Nanobody swaps against a Pseudomonas carrier domain-containing protein

The target, a Pseudomonas carrier domain-containing protein: MEDTVLKLIEEAMEAGEGTLSKEQSLDWDSIAVLTFMSLANERLDKNLSANRLNACKSVDDVIGLVTES

The starting nanobody, numbered sequentially along its chain: QVQLVESGGGLVQAGGSLRLSCAASGFTFPPVSMRWYRQAPGKEREWVAAIIVAAGRTYYADSVKGRFTISRDNAKNTVYLQMNSLKPEDTAVYYCNVLTLDEDGILQSYWGQGTQVTVSA

The predicted pose of the binder on its target:
């Protein structure tokens, strides 16, 4: 699950595969956030909160948010 | 209230083309993504294509890549599916789907009624 979420973050940000780490600070714009929400819905069947995603500061925060539901 | 109306289905011979339309209305905020699914008799509904609205990025199921094109009319909140080189296995009811944010910022999914596409050999 964690590696899957990490790859979705990379895809949403148009970052290269394997370029992000869990501890890395996350600086993504609203387009990347909305893209990630759509990918997580389609591939992981998750209905995420934009407000909570925007509050995430690291890749690990996003992983935690996806896996807690 | 969100409403989705599909149109453009019909009967076509293999190798032919159809263009589906989905008119979407009633959104409080712009849609996050607009998607097409299909369901053949006796099978589970399967995803076909998506457009992520803000990014303008499109995605396709492997079975339709190179034959189908999803597009959107920004002015009308209308999404299209251009289907070329149709095969009998493309026969299904095609559904429009929209992901949008609710007032709490959480994704909600809405479905149209479906439009029948039949591809004869």
């Amino acid at each position: 699950m964690e590696d899957t979420v990490l790859k979705l973050i990379e895809e949403a940000m148009e970052a290269g595969e394997g370029t992000l780490s869990k501890e890395q600070s996350l600086d993504w714009d609203s387009i990347a956030v909305l893209t990630f929400m759509s990918l997580a819905n389609e591939r992981l069947d998750k209905n995420l909160s934009a407000n909570r995603l925007n509050a995430c500061k690291s890749v690990d925060d996003v992983i935690g948010l996806v896996t807690e539901s | 209230q969100v409403q989705l109306v599909e149109s453009g289905g019909g009967l076509v011979q293999a190798g032919g083309s159809l263009r589906l339309s989905c008119a979407a209305s009633g959104f409080t905020f712009p849609p996050v993504s607009m998607r097409w699914y299909r369901q053949a008799p006796g099978k589970e509904r399967e995803w076909v294509a998506a457009i992520i609205v803000a990014a303008g990025r499109t995605y396709y199921a492997d079975s339709v890549k190179g034959r189908f094109t999803i597009s959107r009319d920004n002015a009308k909140n209308t999404v299209y599916l251009q289907m070329n080189s149709l095969k009998p296995e493309d026969t299904a009811v095609y559904y429009c789907n929209v992901l949008t944010l609710d007032e709490d910022g959480i994704l909600q999914s809405y479905w149209g009624q479906g439009t029948q596409v039949t591809v004869s050999a």

All structures and binding effects here are computed rather than measured, and may be mistaken.

What happens when the nanobody's arginine 35 goes to lysine in CDR1 and arginine 57 to leucine in CDR2? Predicted affinity is lower, so the start remains the incumbent, the best design so far. Lys35 keeps arginine's bonds to target Asn41 and Glu42. Leu57 loses the salt bridge to target Glu14 and hydrogen bonds to the Glu11 and Ala12 backbone, probably the costlier change.

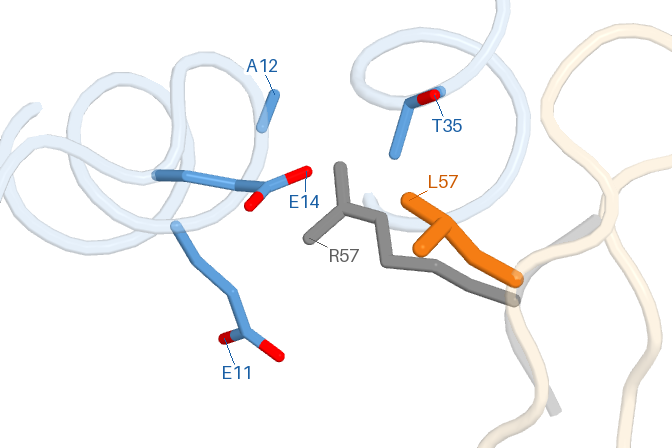
Arginine 57 to leucine near target Glu11, Ala12 and Glu14, with the old side chain gray, the new orange and target residues blue. Only one of the repeated predictions is pictured each time, with dashes for its possible hydrogen bonds; the text follows the consensus of the predictions, so the two can differ.

What about arginine 57 to glycine with leucine 99 to glutamine in CDR3? The pair is far less likely to bind, by the model. Arginine's bonds and leucine's packing on target Asn41 may both matter, but no reliable pose emerges to show what replaces them.

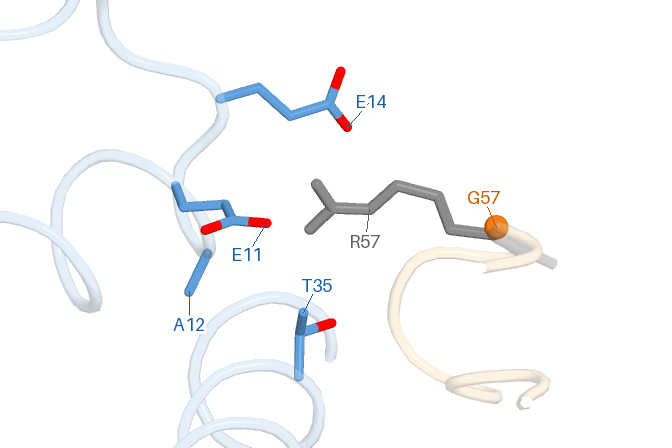
Arginine 57 to glycine, overlaid on the earlier pose, near target Glu11, Ala12 and Glu14.

How does leucine 107 to valine in CDR3 fare? Predicted affinity is about unchanged, and the incumbent stays. Valine retains the packing on target Met37 and Asn47 and the backbone bond to Leu48, adding Asn41. Elsewhere, new contacts with target Thr35 may offset lost bonds to Glu42.

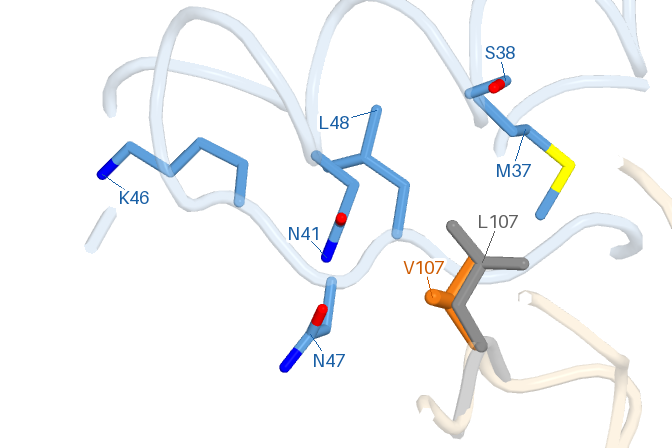
Leucine 107 to valine beside target Met37, Asn41, Asn47 and Leu48.

What follows from tyrosine 59 to tryptophan in CDR2 with leucine 101 to phenylalanine in CDR3? Predicted affinity is higher, and both swaps carry forward. Tyrosine rests on target Leu39; tryptophan also covers Thr35 and Glu11, hydrogen-bonding to the latter. Phe101 settles against target Leu34 and Met37, which leucine only grazes. Larger rings plausibly bury more hydrophobic surface, though neither swap is isolated.

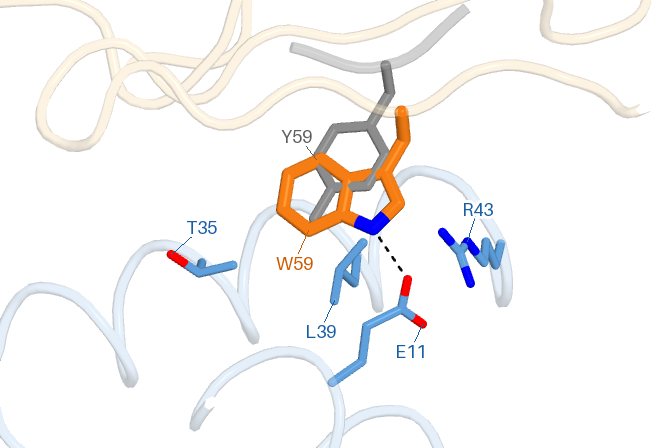
Tyrosine 59 to tryptophan beside target Glu11, Thr35 and Leu39.

What does valine 32 to phenylalanine do in CDR1? The design is about as likely to bind, by the model, and is not kept. Both side chains lean on target Leu34, so the ring finds no new partner.

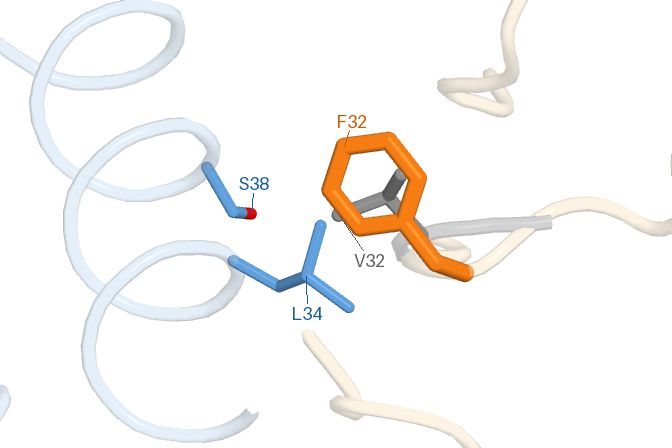
Valine 32 to phenylalanine near target Leu34 and Ser38.

And isoleucine 52 to tyrosine in CDR2? Predicted affinity is far lower. Isoleucine sits against target Thr35, while tyrosine also reaches Ser38 and Leu39 and hydrogen-bonds to Glu42. However, binder Ser33 loses its bond to target Ser38, suggesting that the ring crowds this spot.

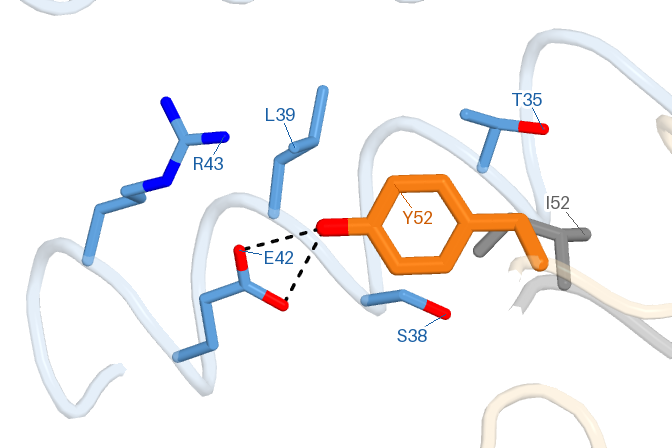
Isoleucine 52 to tyrosine among target Thr35, Ser38, Leu39 and Glu42.

How do arginine 57 to leucine, phenylalanine 101 to arginine and leucine 107 to valine fare together? By the model, binding is far less likely. With no dependable pose, explanations are tentative: the swaps remove Arg57's polar bonds and put a charge where phenylalanine meets the target's hydrophobic Leu34 and Met37.

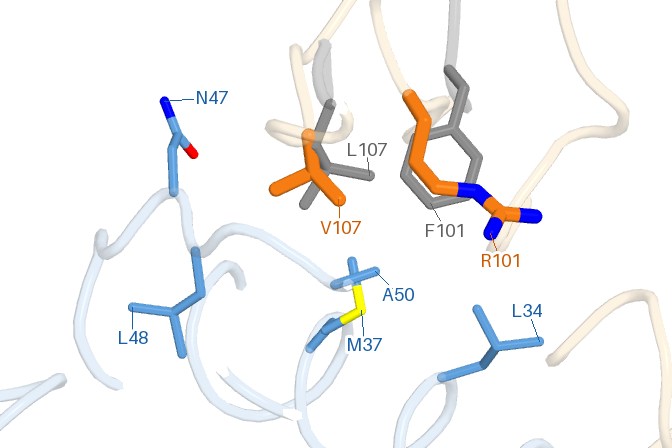
Leucine 107 to valine and phenylalanine 101 to arginine near target Leu34, Met37 and Asn47.

What about leucine 107 to valine alone, now alongside Trp59 and Phe101? Predicted affinity is higher, making this the incumbent. Valine keeps target Met37 and Asn47 and adds packing and a backbone bond with Leu48, while binder Gly105 regains a backbone bond to target Ala50. The shorter side chain may seat the loop better; its earlier neutral result shows that context matters.

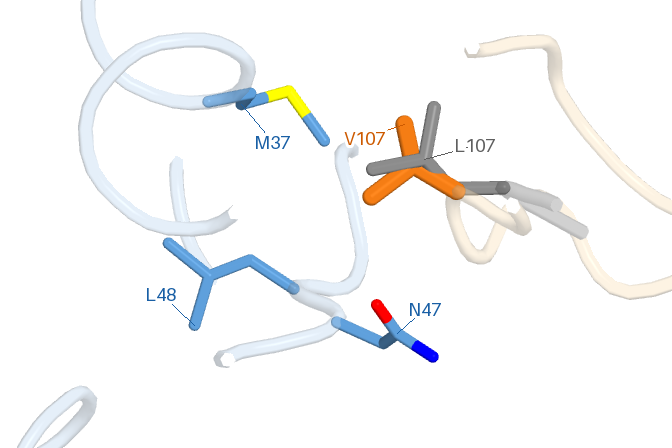
Leucine 107 to valine against target Met37, Asn47 and Leu48.

What comes of arginine 35 to proline? Predicted affinity is much lower. The hydrogen bond to target Asn41 disappears, and proline makes no lasting contact. Lacking a backbone NH, it may also disturb the nanobody's strand.

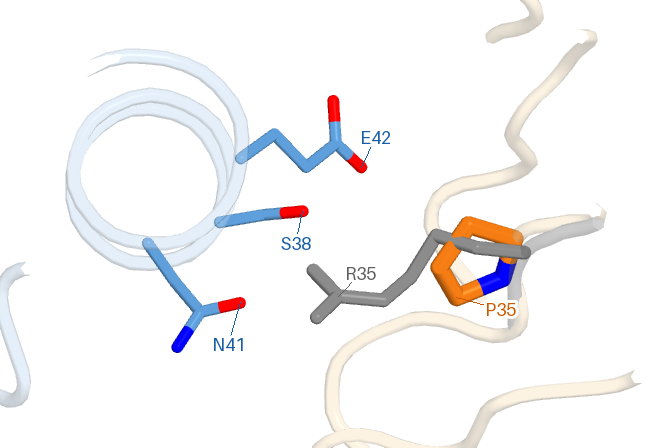
Arginine 35 to proline near target Ser38, Asn41 and Glu42.

How do serine 33 to glutamate, isoleucine 52 to leucine and phenylalanine 101 to tyrosine combine? The variant is less likely to bind, by the model. Glu33 still bonds to target Ser38, but Leu52 shifts from target Thr35 to Leu34, which Tyr101 no longer packs against. Binder Arg57 and Trp59 also lose hydrogen bonds to target Glu11. No single swap can be blamed.

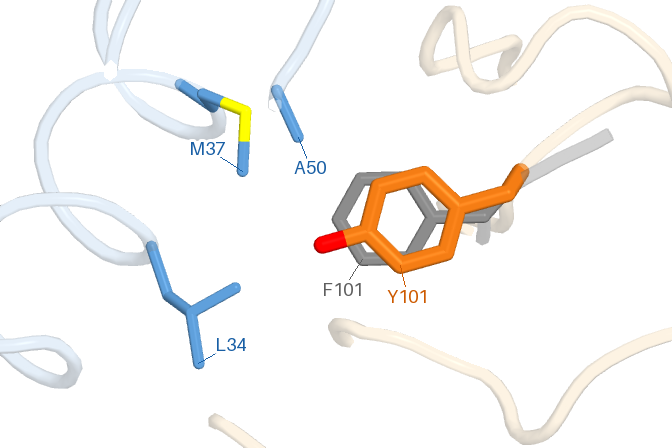
Phenylalanine 101 to tyrosine near target Leu34, Met37 and Ala50.

What is the effect of alanine 54 to serine in CDR2? Predicted affinity holds roughly level, leaving the incumbent in place. Either residue merely brushes target Ile31 and Leu34, and the hydroxyl finds no target partner.

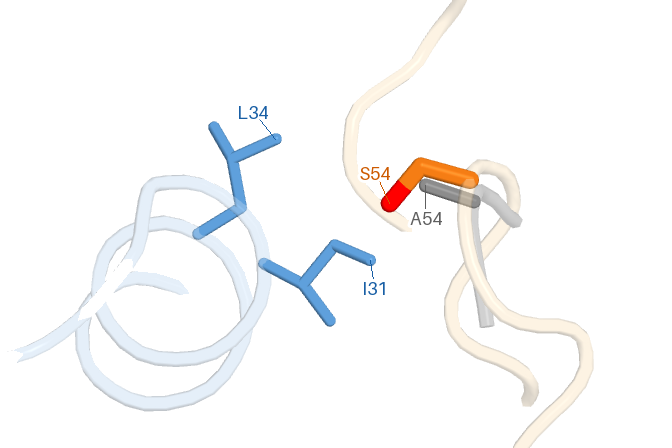
Alanine 54 to serine near target Ile31 and Leu34.

What about valine 32 to isoleucine with leucine 99 to phenylalanine? Binding is about equally likely, by the model, and neither is kept. Ile32 stays on target Leu34, and Phe99 adds Met37 to leucine's Ser38 and Asn41. Lost CDR3 contacts with target Asn47, Ser49 and Ala50 may cancel that gain.

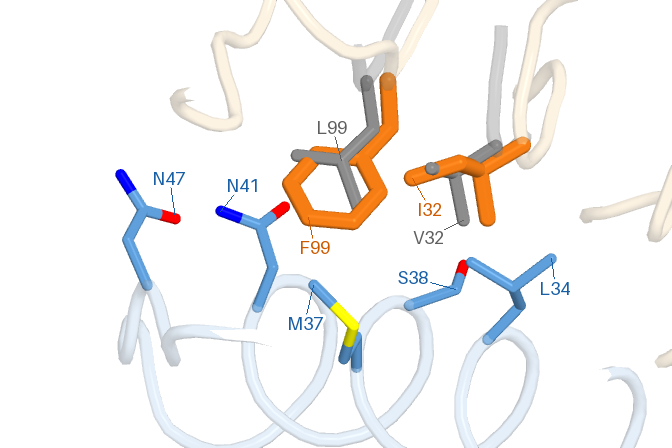
Leucine 99 to phenylalanine and valine 32 to isoleucine near target Leu34, Met37, Ser38 and Asn41.

How do leucine 99 to valine and CDR3's isoleucine 106 to valine fare? Predicted affinity is lower. Val106 preserves the packing on target Asn47 and Ser49, but Val99 scarcely reaches Ser38 and Asn41, making it the likelier cause. Binder Val107 also stops packing against target Leu48.

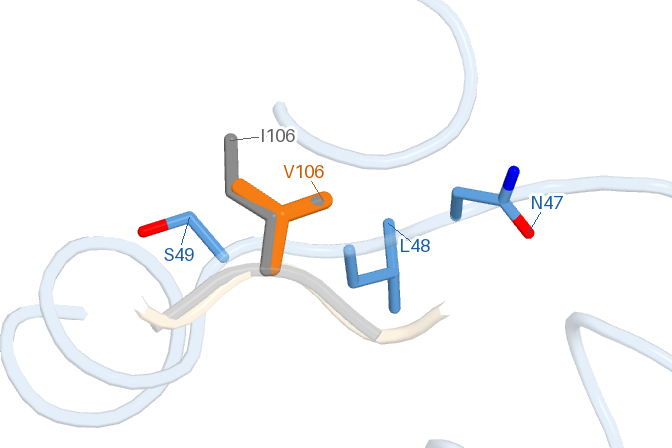
Isoleucine 106 to valine beside target Asn47, Leu48 and Ser49.

What follows from valine 32 to tyrosine, alanine 55 to tyrosine in CDR2 and serine 109 to leucine in CDR3? Predicted affinity is much the same, so the incumbent stands. Tyr32 adds hydrogen bonds to target Ile31 and Thr35, while Tyr55 and Leu109 firm up glancing contacts with Ile31 and Asn41 respectively. Binder Ile52, Phe101 and Ile106 each lose packing, perhaps evening the balance.

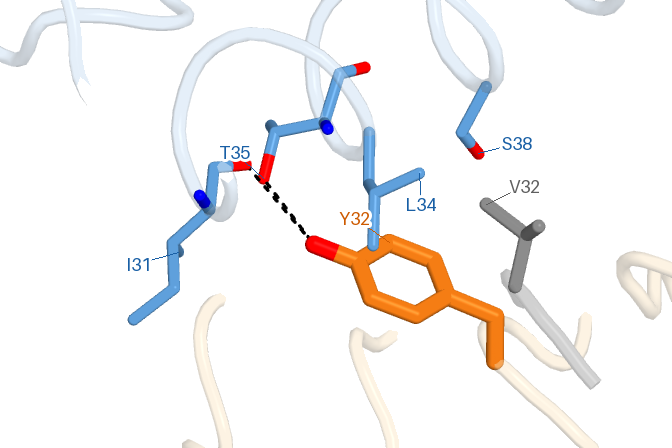
Valine 32 to tyrosine beside target Ile31, Leu34, Thr35 and Ser38.

And alanine 54 to isoleucine, phenylalanine 101 to leucine and CDR3's glycine 105 to glutamate? This design is far less likely to bind, by the model. Ile54 hardly meets the target, and Glu105 keeps the backbone bond to target Ala50 while adding packing on Asn51. Leu101 only skims target Leu34, Met37 and Ala50, so losing the ring probably contributes.

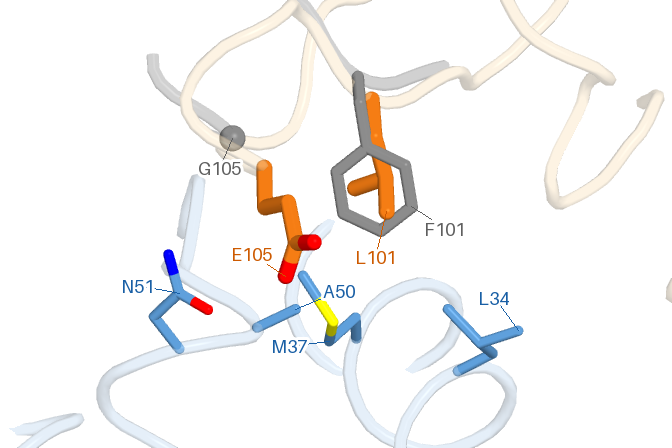
Glycine 105 to glutamate and phenylalanine 101 to leucine near target Leu34, Met37, Ala50 and Asn51.

What do methionine 34 to tyrosine in CDR1, alanine 55 to serine and glutamate 103 to aspartate in CDR3 bring? Predicted affinity is higher, and all three join the incumbent. Binder positions 34 and 103 have no stable target contact before or after, and 55 still grazes target Ile31. Binder Trp47 gains a hydrogen bond to target Glu42, while Arg57 loses its salt bridge to Glu14. These contacts do not explain the improvement.

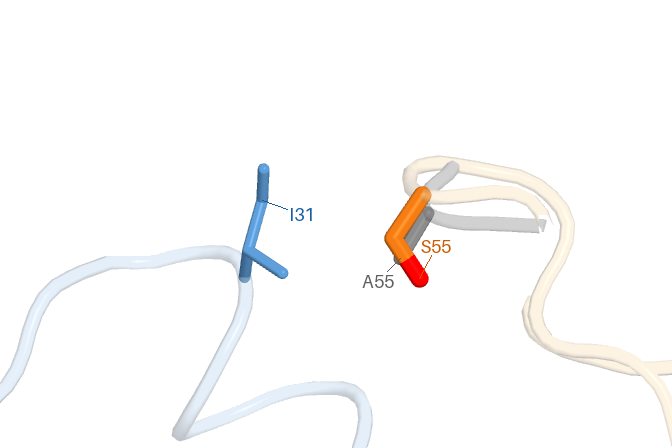
Alanine 55 to serine near target Ile31.

What about tryptophan 59 to aspartate, phenylalanine 101 to methionine and isoleucine 106 to asparagine? Predicted affinity is far lower. Asp59 replaces tryptophan's packing and hydrogen bond with a negative charge near target Glu11, probably repelling it. Met101 holds only target Met37, and Asn106 gives up isoleucine's packing on Asn47 and Ser49. Any of these may contribute.

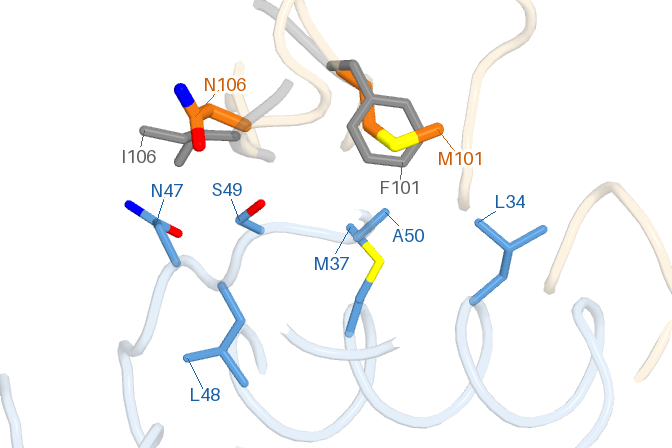
Phenylalanine 101 to methionine and isoleucine 106 to asparagine near target Leu34, Met37, Asn47 and Ser49.

How does isoleucine 106 to tyrosine fare alone? By the model, binding is no more or less likely, and the incumbent remains. Tyrosine keeps target Ser49 and trades Asn47 for Leu48, while binder Gln108 loses its bond to target Asn47. The position seems to tolerate a ring.

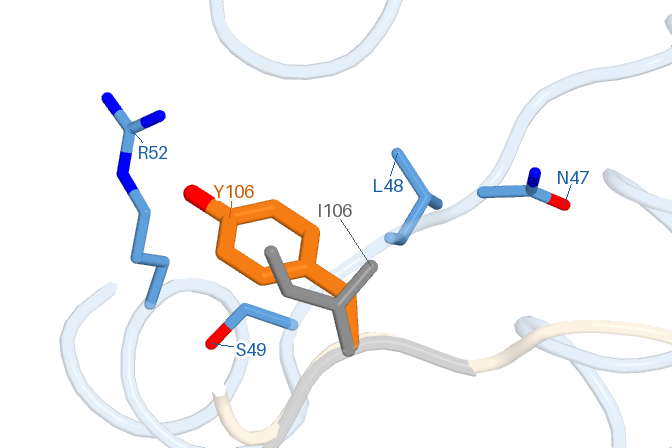
Isoleucine 106 to tyrosine near target Asn47, Leu48 and Ser49.

The best design carries Tyr34, Ser55, Trp59, Asp103, Phe101 and Val107, with a confidently modelled interface and far higher predicted affinity than the start: QVQLVESGGGLVQAGGSLRLSCAASGFTFPPVSYRWYRQAPGKEREWVAAIIVASGRTWYADSVKGRFTISRDNAKNTVYLQMNSLKPEDTAVYYCNVLTFDDDGIVQSYWGQGTQVTVSA

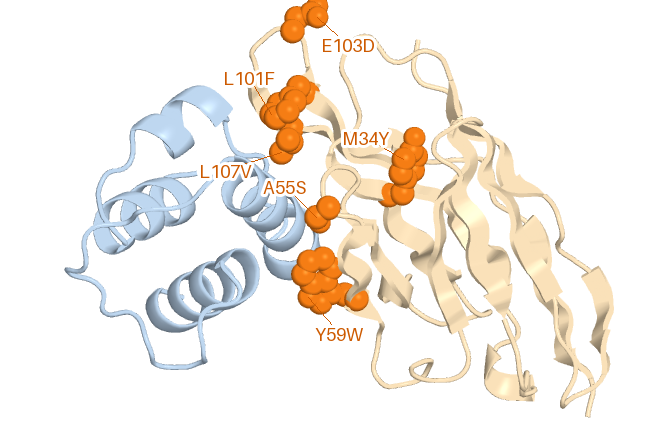
The final complex, with the target pale blue, the binder pale orange and changed side chains as orange spheres.

Against this target, the predictions favor aromatic cover of the helical face: binder Trp59 over target Thr35 and Leu39, bonding to Glu11, and Phe101 over Leu34, Met37 and Ala50. They favor a leucine-sized or larger hydrophobic residue at binder position 99 and, alongside those rings, valine at 107, with CDR3 making backbone bonds to target Leu48 and Ala50. Polar anchors complete the site: binder Arg57 at target Glu11, Ala12 and Glu14, Arg35 at Asn41, Ser33 at Ser38, and framework Trp47 at Glu42.

Binder positions 32 and 106 accept larger side chains without predicted gain. The predictions disfavor tyrosine at 52 and proline at 35 and, on evidence from combined swaps only, removing Arg57, placing an acid at 59, or replacing Phe101. Additional contacts do not reliably raise predicted affinity, especially when existing ones are lost.